A protein surface made largely of loops and strands poses a mixed chemical problem: a binder must cover oily side chains without leaving nearby polar groups short of hydrogen-bond partners. This site, on a bacterial CheW-like domain-containing protein, was such a surface.

Target sequence: MSAAFQVKKQTTEQLTTFYVDGDLFGIEVMKVQEVAGRPNLFEVPLAPRFVKGLVNLRGQIATAIELREIYAKPEKQDQNQMSVICKIDGNLVSLIVDSIGDVVEVNSSDFEVVPDTIPPQVRRFIKGIYKMNGTLLSVLDLEALAKELSPANETTTNLNN

Starting minibinder, 63 residues: MTLDELIEAMKKLQKELKKSGNKELESRFAKLAQRLMEAPNVTDEFIEEMFREVKKIEEELKQ

None of these binders was made or tested, and all structures and outcomes were computed. The binder's first helix lay against target F42 and N56, and its second against target P45, L54 and I61. Each mutant was built from the best design so far, called the reference, and compared with it.

## Mutant 1: F29L and Q34M

In the second helix, F29L replaced a ring resting on target F42 and P45, and Q34M a glutamine that grazed target V44 and P45. Predicted affinity decreased. M34 reached target L46, but L29 kept only target F42. Losing the ring may have outweighed the new contact, though neither replacement was tried alone.

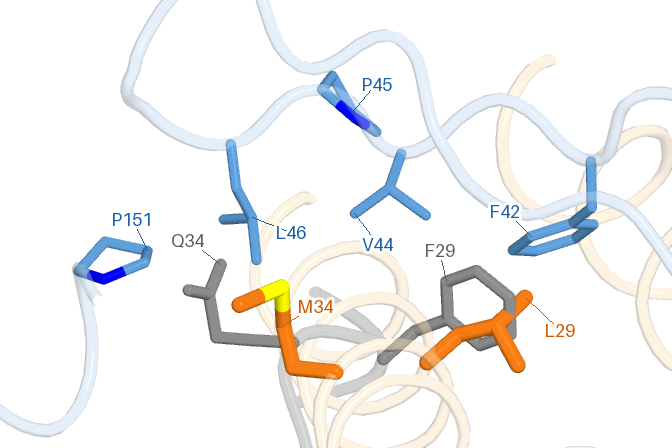
Binder replacements Q34M and F29L, with old side chains gray and new ones orange, beside target F42, P45 and L46 in blue. Only one of the repeated predictions is pictured each time, with dashes for its possible hydrogen bonds; the text counts only contacts that most of the models share.

## Mutant 2: I7M, A30I and K31A

Binder I7 touched target N56, A30 touched target P45, and K31 had no lasting partner. With I7M, A30I and K31A, the modelled interface improved, and this became the reference. M7 spread across target F42, L54, V55 and N56, while I30 stayed on the proline and A31 remained unengaged. Methionine's flexible reach was a plausible contributor, but the credit belonged to the set.

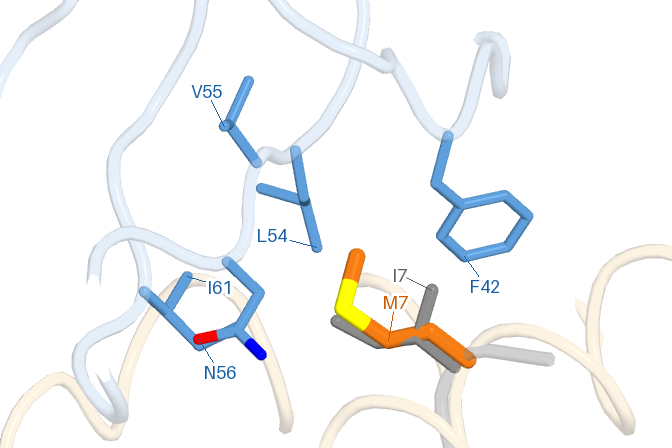
Binder I7M beside target F42, L54, V55 and N56.

## Mutant 3: Q14N and M37A

Q14N shortened a side chain hydrogen-bonded to the backbone of target E43, and M37A trimmed one lying against target L46, L54 and T63. Computed binding went down. N14 hardly reached its former partner, and A37 retained only target L54, suggesting that one or both were too short.

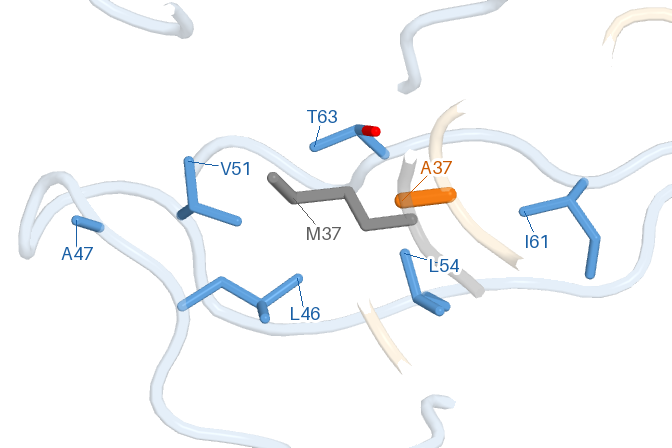
Binder M37A with target L46, L54 and T63.

## Mutant 4: D4E, M7A and F29S

D4E lengthened a hydrogen-bond partner of target N56, M7A cut back the methionine spanning target F42 and L54 through N56, and F29S removed a ring from target F42. The calculation strongly disfavored this mutant and gave it no reliable placement. Loss of hydrophobic bulk was a possible cause.

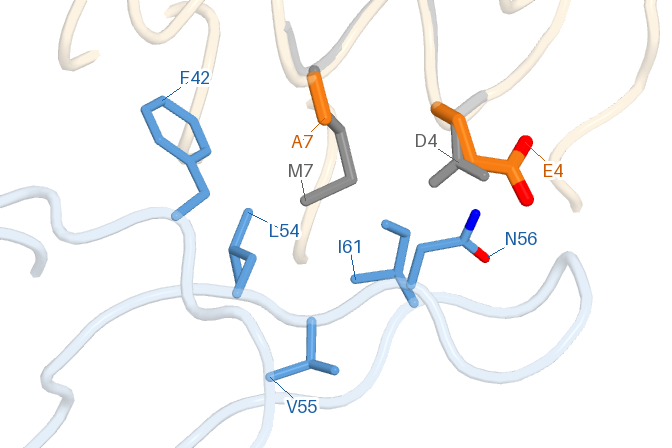
Binder M7A and D4E, overlaid on the earlier design's pose, near target F42, L54 and N56.

## Mutant 5: D4Q, M10V and E38L

Binder D4 bonded to target N56, M10 leaned on target F42, and E38 met target P151. After D4Q, M10V and E38L, predicted binding was much weaker. No trustworthy bound arrangement emerged, so contacts could not show which replacement was responsible.

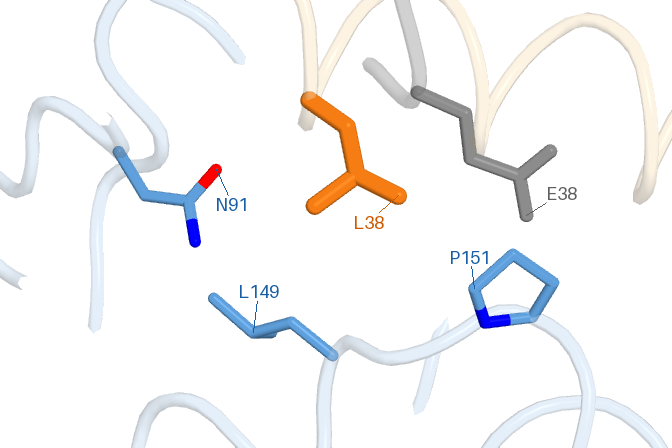
Binder E38L near target N91, L149 and P151.

## Mutant 6: M37W and E38R

M37W enlarged the residue against target L46, L54 and T63, while E38R reversed the charge beside target P151. Predicted affinity increased, and both replacements were carried forward.

W37 covered target V44, A47, P48, V51 and L54, and both touched and hydrogen-bonded to target T63. R38 kept the proline contact and bonded to the backbone of target L149. Elsewhere, binder K11 gained a bond to the backbone of target L41. Tryptophan probably suited this patch because its broad ring carries an NH donor, although its effect was not separated from arginine's.

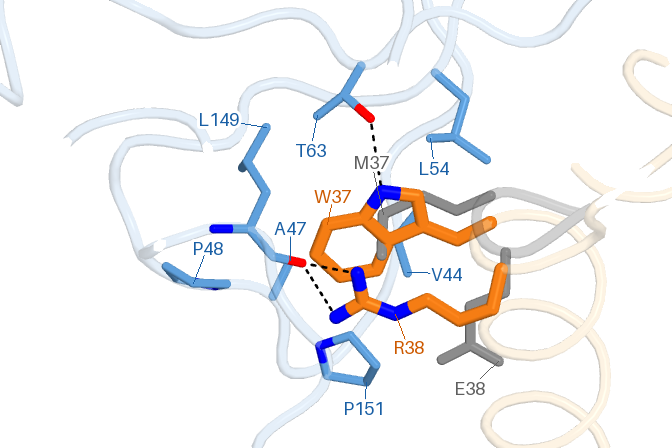
Binder M37W and E38R among target P48, L54, T63, L149 and P151.

## Mutant 7: K11I, A31K and W37L

K11I replaced the lysine engaging target L41 and F42, A31K restored a noncontacting lysine, and W37L shrank the ring spanning the patch around target P48. The modelled interface deteriorated sharply. I11 kept target F42 but lost the backbone bond, and L37 lost target P48, V51 and T63. Either loss could have been costly.

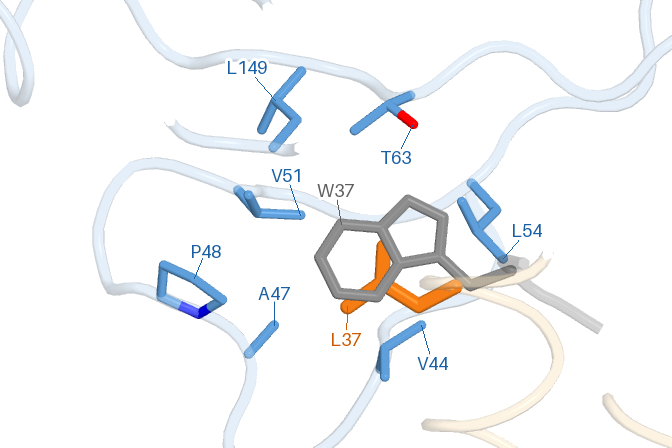
Binder W37L facing target A47, P48, V51, L54 and T63.

## Mutant 8: R38V

R38V alone replaced the arginine that reached the backbone of target L149 and lay against P151. Computed binding fell steeply. Valine made no persistent target contact, suggesting that a short, branched, nonpolar side chain was poorly suited to this edge of the site.

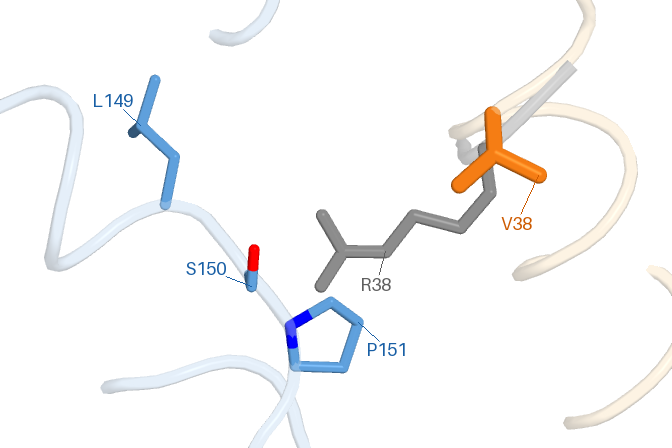
Binder R38V beside target L149, S150 and P151.

## Mutant 9: M7L, M10L and R38Q

Binder M7 lay along target L54, V55 and N56, M10 on target F42, and R38 by target L149 and P151. With M7L, M10L and R38Q, predicted affinity was essentially unchanged, and the reference stayed.

Both leucines touched target F42, L7 kept target N56, and Q38 only brushed target P151. Binder N41 gained a hydrogen bond to target Q60. Arginine's backbone bond was apparently either dispensable or offset by other changes.

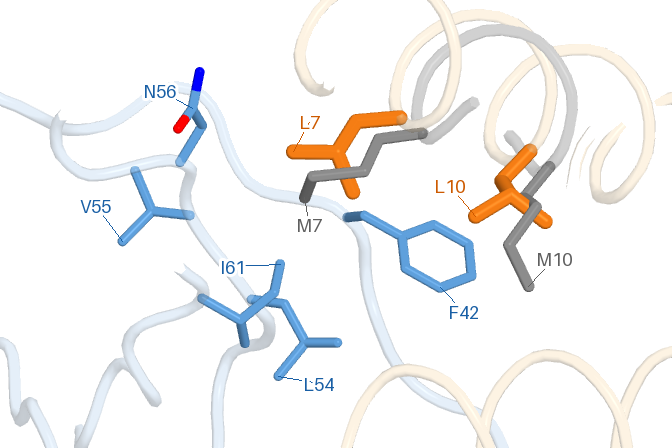
Binder M7L and M10L with target F42, L54 and N56.

## Mutant 10: L3M and L36N

L3M altered a leucine against target N56, G59 and I61, and L36N another against target F42, L54 and I61. Predicted binding was far weaker, with no dependable docking geometry. Putting a polar amide against oily side chains was a likely liability, though L3M could also have contributed.

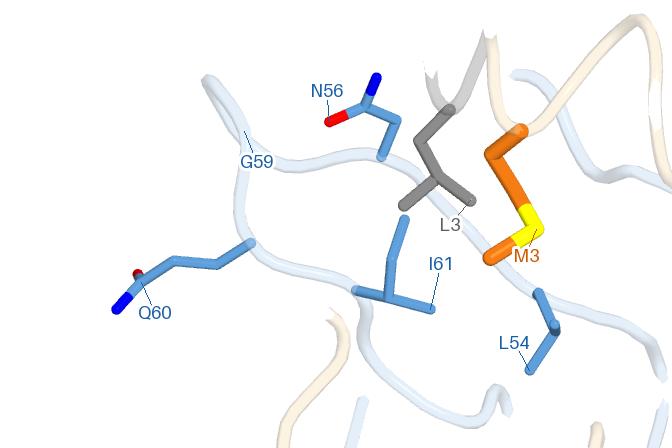
Binder L3M near target L54, N56, G59 and I61.

## Mutant 11: L3Y, D4S and L36G

L3Y and L36G changed the same leucines flanking target I61, while D4S shortened the partner of target N56. This combination was heavily disfavored by the calculation, and its position on the target was uncertain. Glycine removes side-chain packing and tends to loosen helices, which offered one possible explanation.

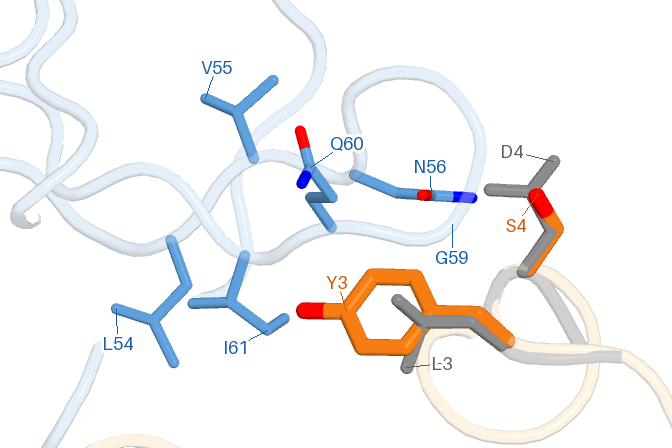
Binder L3Y and D4S, superimposed on the earlier design's pose, near target N56, G59 and I61.

## Mutant 12: L3M, A31F and R35S

L3M again replaced the leucine on target N56, G59 and I61, now with A31F and R35S at positions lacking stable target contacts. Predicted affinity decreased greatly. M3 lost target G59, binder L36 lost target I61, and F31 and S35 found no partners. The helices may have settled differently, but the contacts did not clearly explain so large a drop.

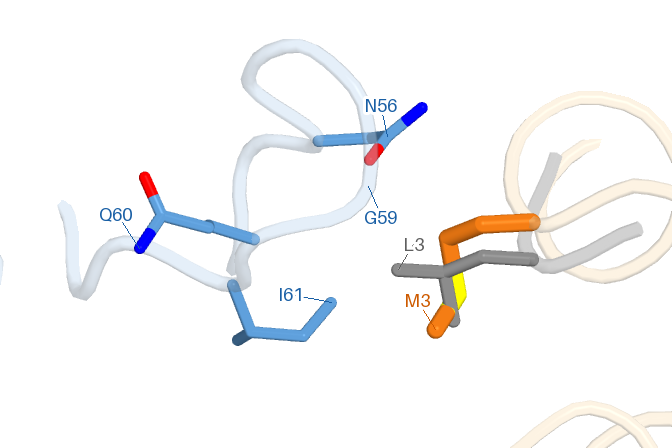
Binder L3M beside target N56, G59, Q60 and I61.

## Mutant 13: M10I

M10I exchanged the methionine on target F42 for a similarly sized hydrophobe. Computed binding dropped sharply, leaving no credible bound model. Isoleucine branches next to the backbone, as does the valine in mutant 5, whereas the leucine tolerated in mutant 9 branches farther out. Shape therefore seemed to matter here.

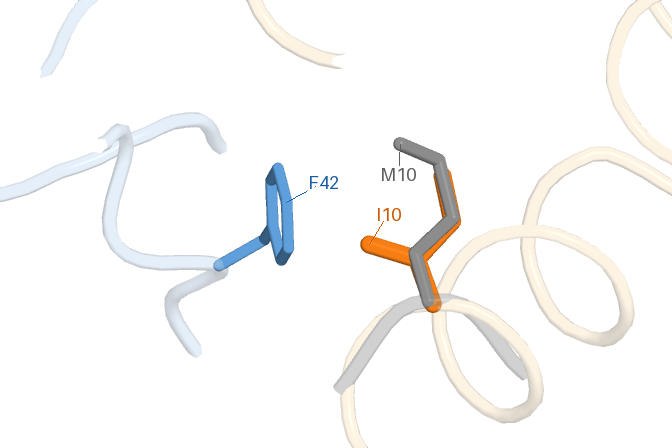
Binder M10I, placed on the earlier design's pose, beside target F42.

## Mutant 14: K11L

K11L replaced the lysine that touched target F42 and bonded to the backbone of target L41. The modelled interface deteriorated badly. Leucine preserved the ring contact but could not donate the bond, just like isoleucine in mutant 7. Lysine's charged tip was probably the missing ingredient.

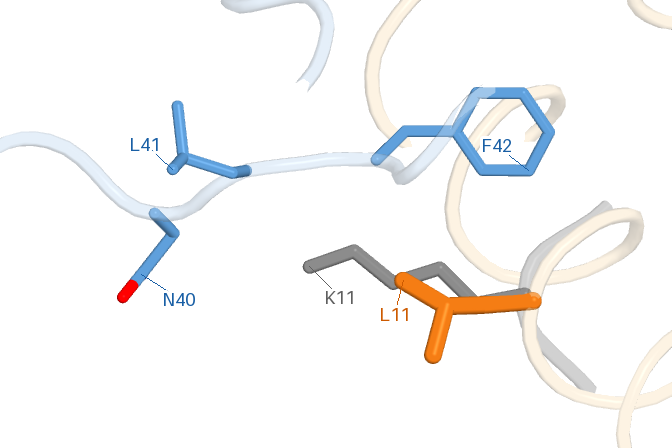
Binder K11L with target N40, L41 and F42.

## Mutant 15: Q14M

Q14M removed the amide bonded to the backbone of target E43. Computed binding held about level, and the replacement was not kept. M14 rested on target P45 instead, so new packing may have compensated for the lost bond, a trade the shorter asparagine had not made.

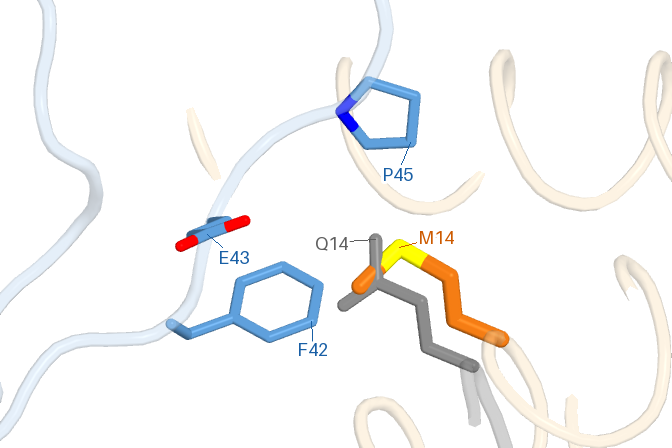
Binder Q14M near target F42, E43 and P45.

## Mutant 16: Q34H

In the reference, binder Q34 hydrogen-bonded to the backbone of target P45. With Q34H, predicted binding was stronger, and the replacement was kept. Histidine preserved that bond and added contact with target V44, which binder W37 gave up. Its compact polar ring may have combined bonding and packing better than glutamine did.

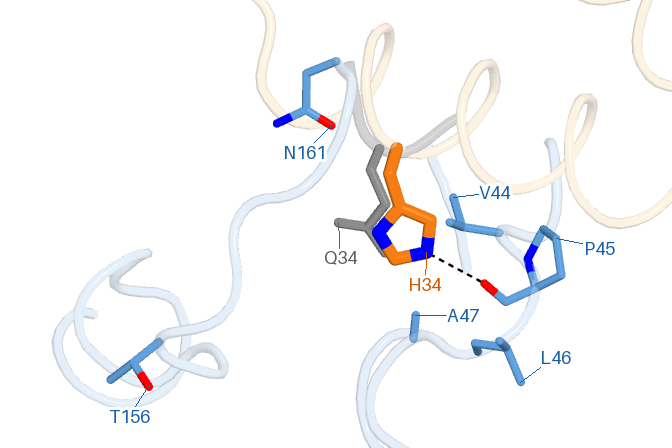
Binder Q34H beside target V44, P45 and L46.

## What this target wants from a binder

Mutant 16 was the best design overall. It carried I7M, A30I, K31A, Q34H, M37W and E38R, and its confidently modelled interface was far better than the starting one.

Final sequence: MTLDELMEAMKKLQKELKKSGNKELESRFIALAHRLWRAPNVTDEFIEEMFREVKKIEEELKQ

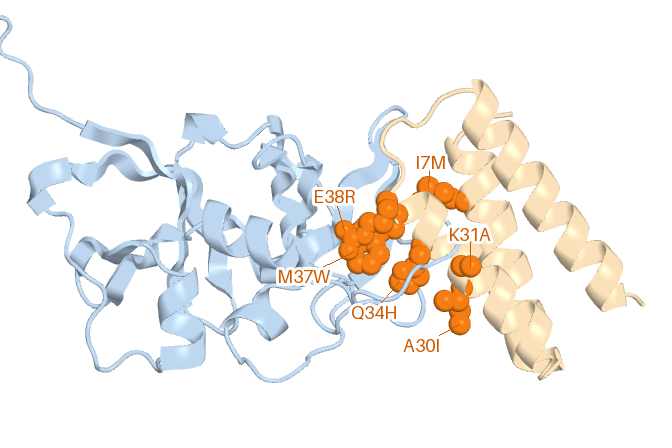
The final complex, with the target pale blue, the binder pale orange and side chains that differ from the start as orange spheres.

The predictions favored a hydrophobic center, with binder M10, F29 and L36 around target F42, and binder L3 and M7 by target N56 and I61. Leucine was tolerated at binder positions 7 and 10 in one combination. Along the second helix, the preferred design placed I30 on target P45 and L46, and the large W37 ring between target P48 and T63.

Around that center, the calculation favored polar side chains reaching the target's backbone, most clearly binder K11 and H34. Binder position 14 accepted glutamine or methionine, and position 38 appeared to suit a long polar residue, with arginine ultimately forming a salt bridge to target E154. Binder D4 kept its bond to target N56, but was never varied alone.

The clearest things to avoid, according to the predictions, were isoleucine at binder position 10, leucine at 11 and valine at 38. Shrinking binder residues 7, 29, 36 or 37, or replacing L3, was also disfavored, though only in mutants carrying other replacements.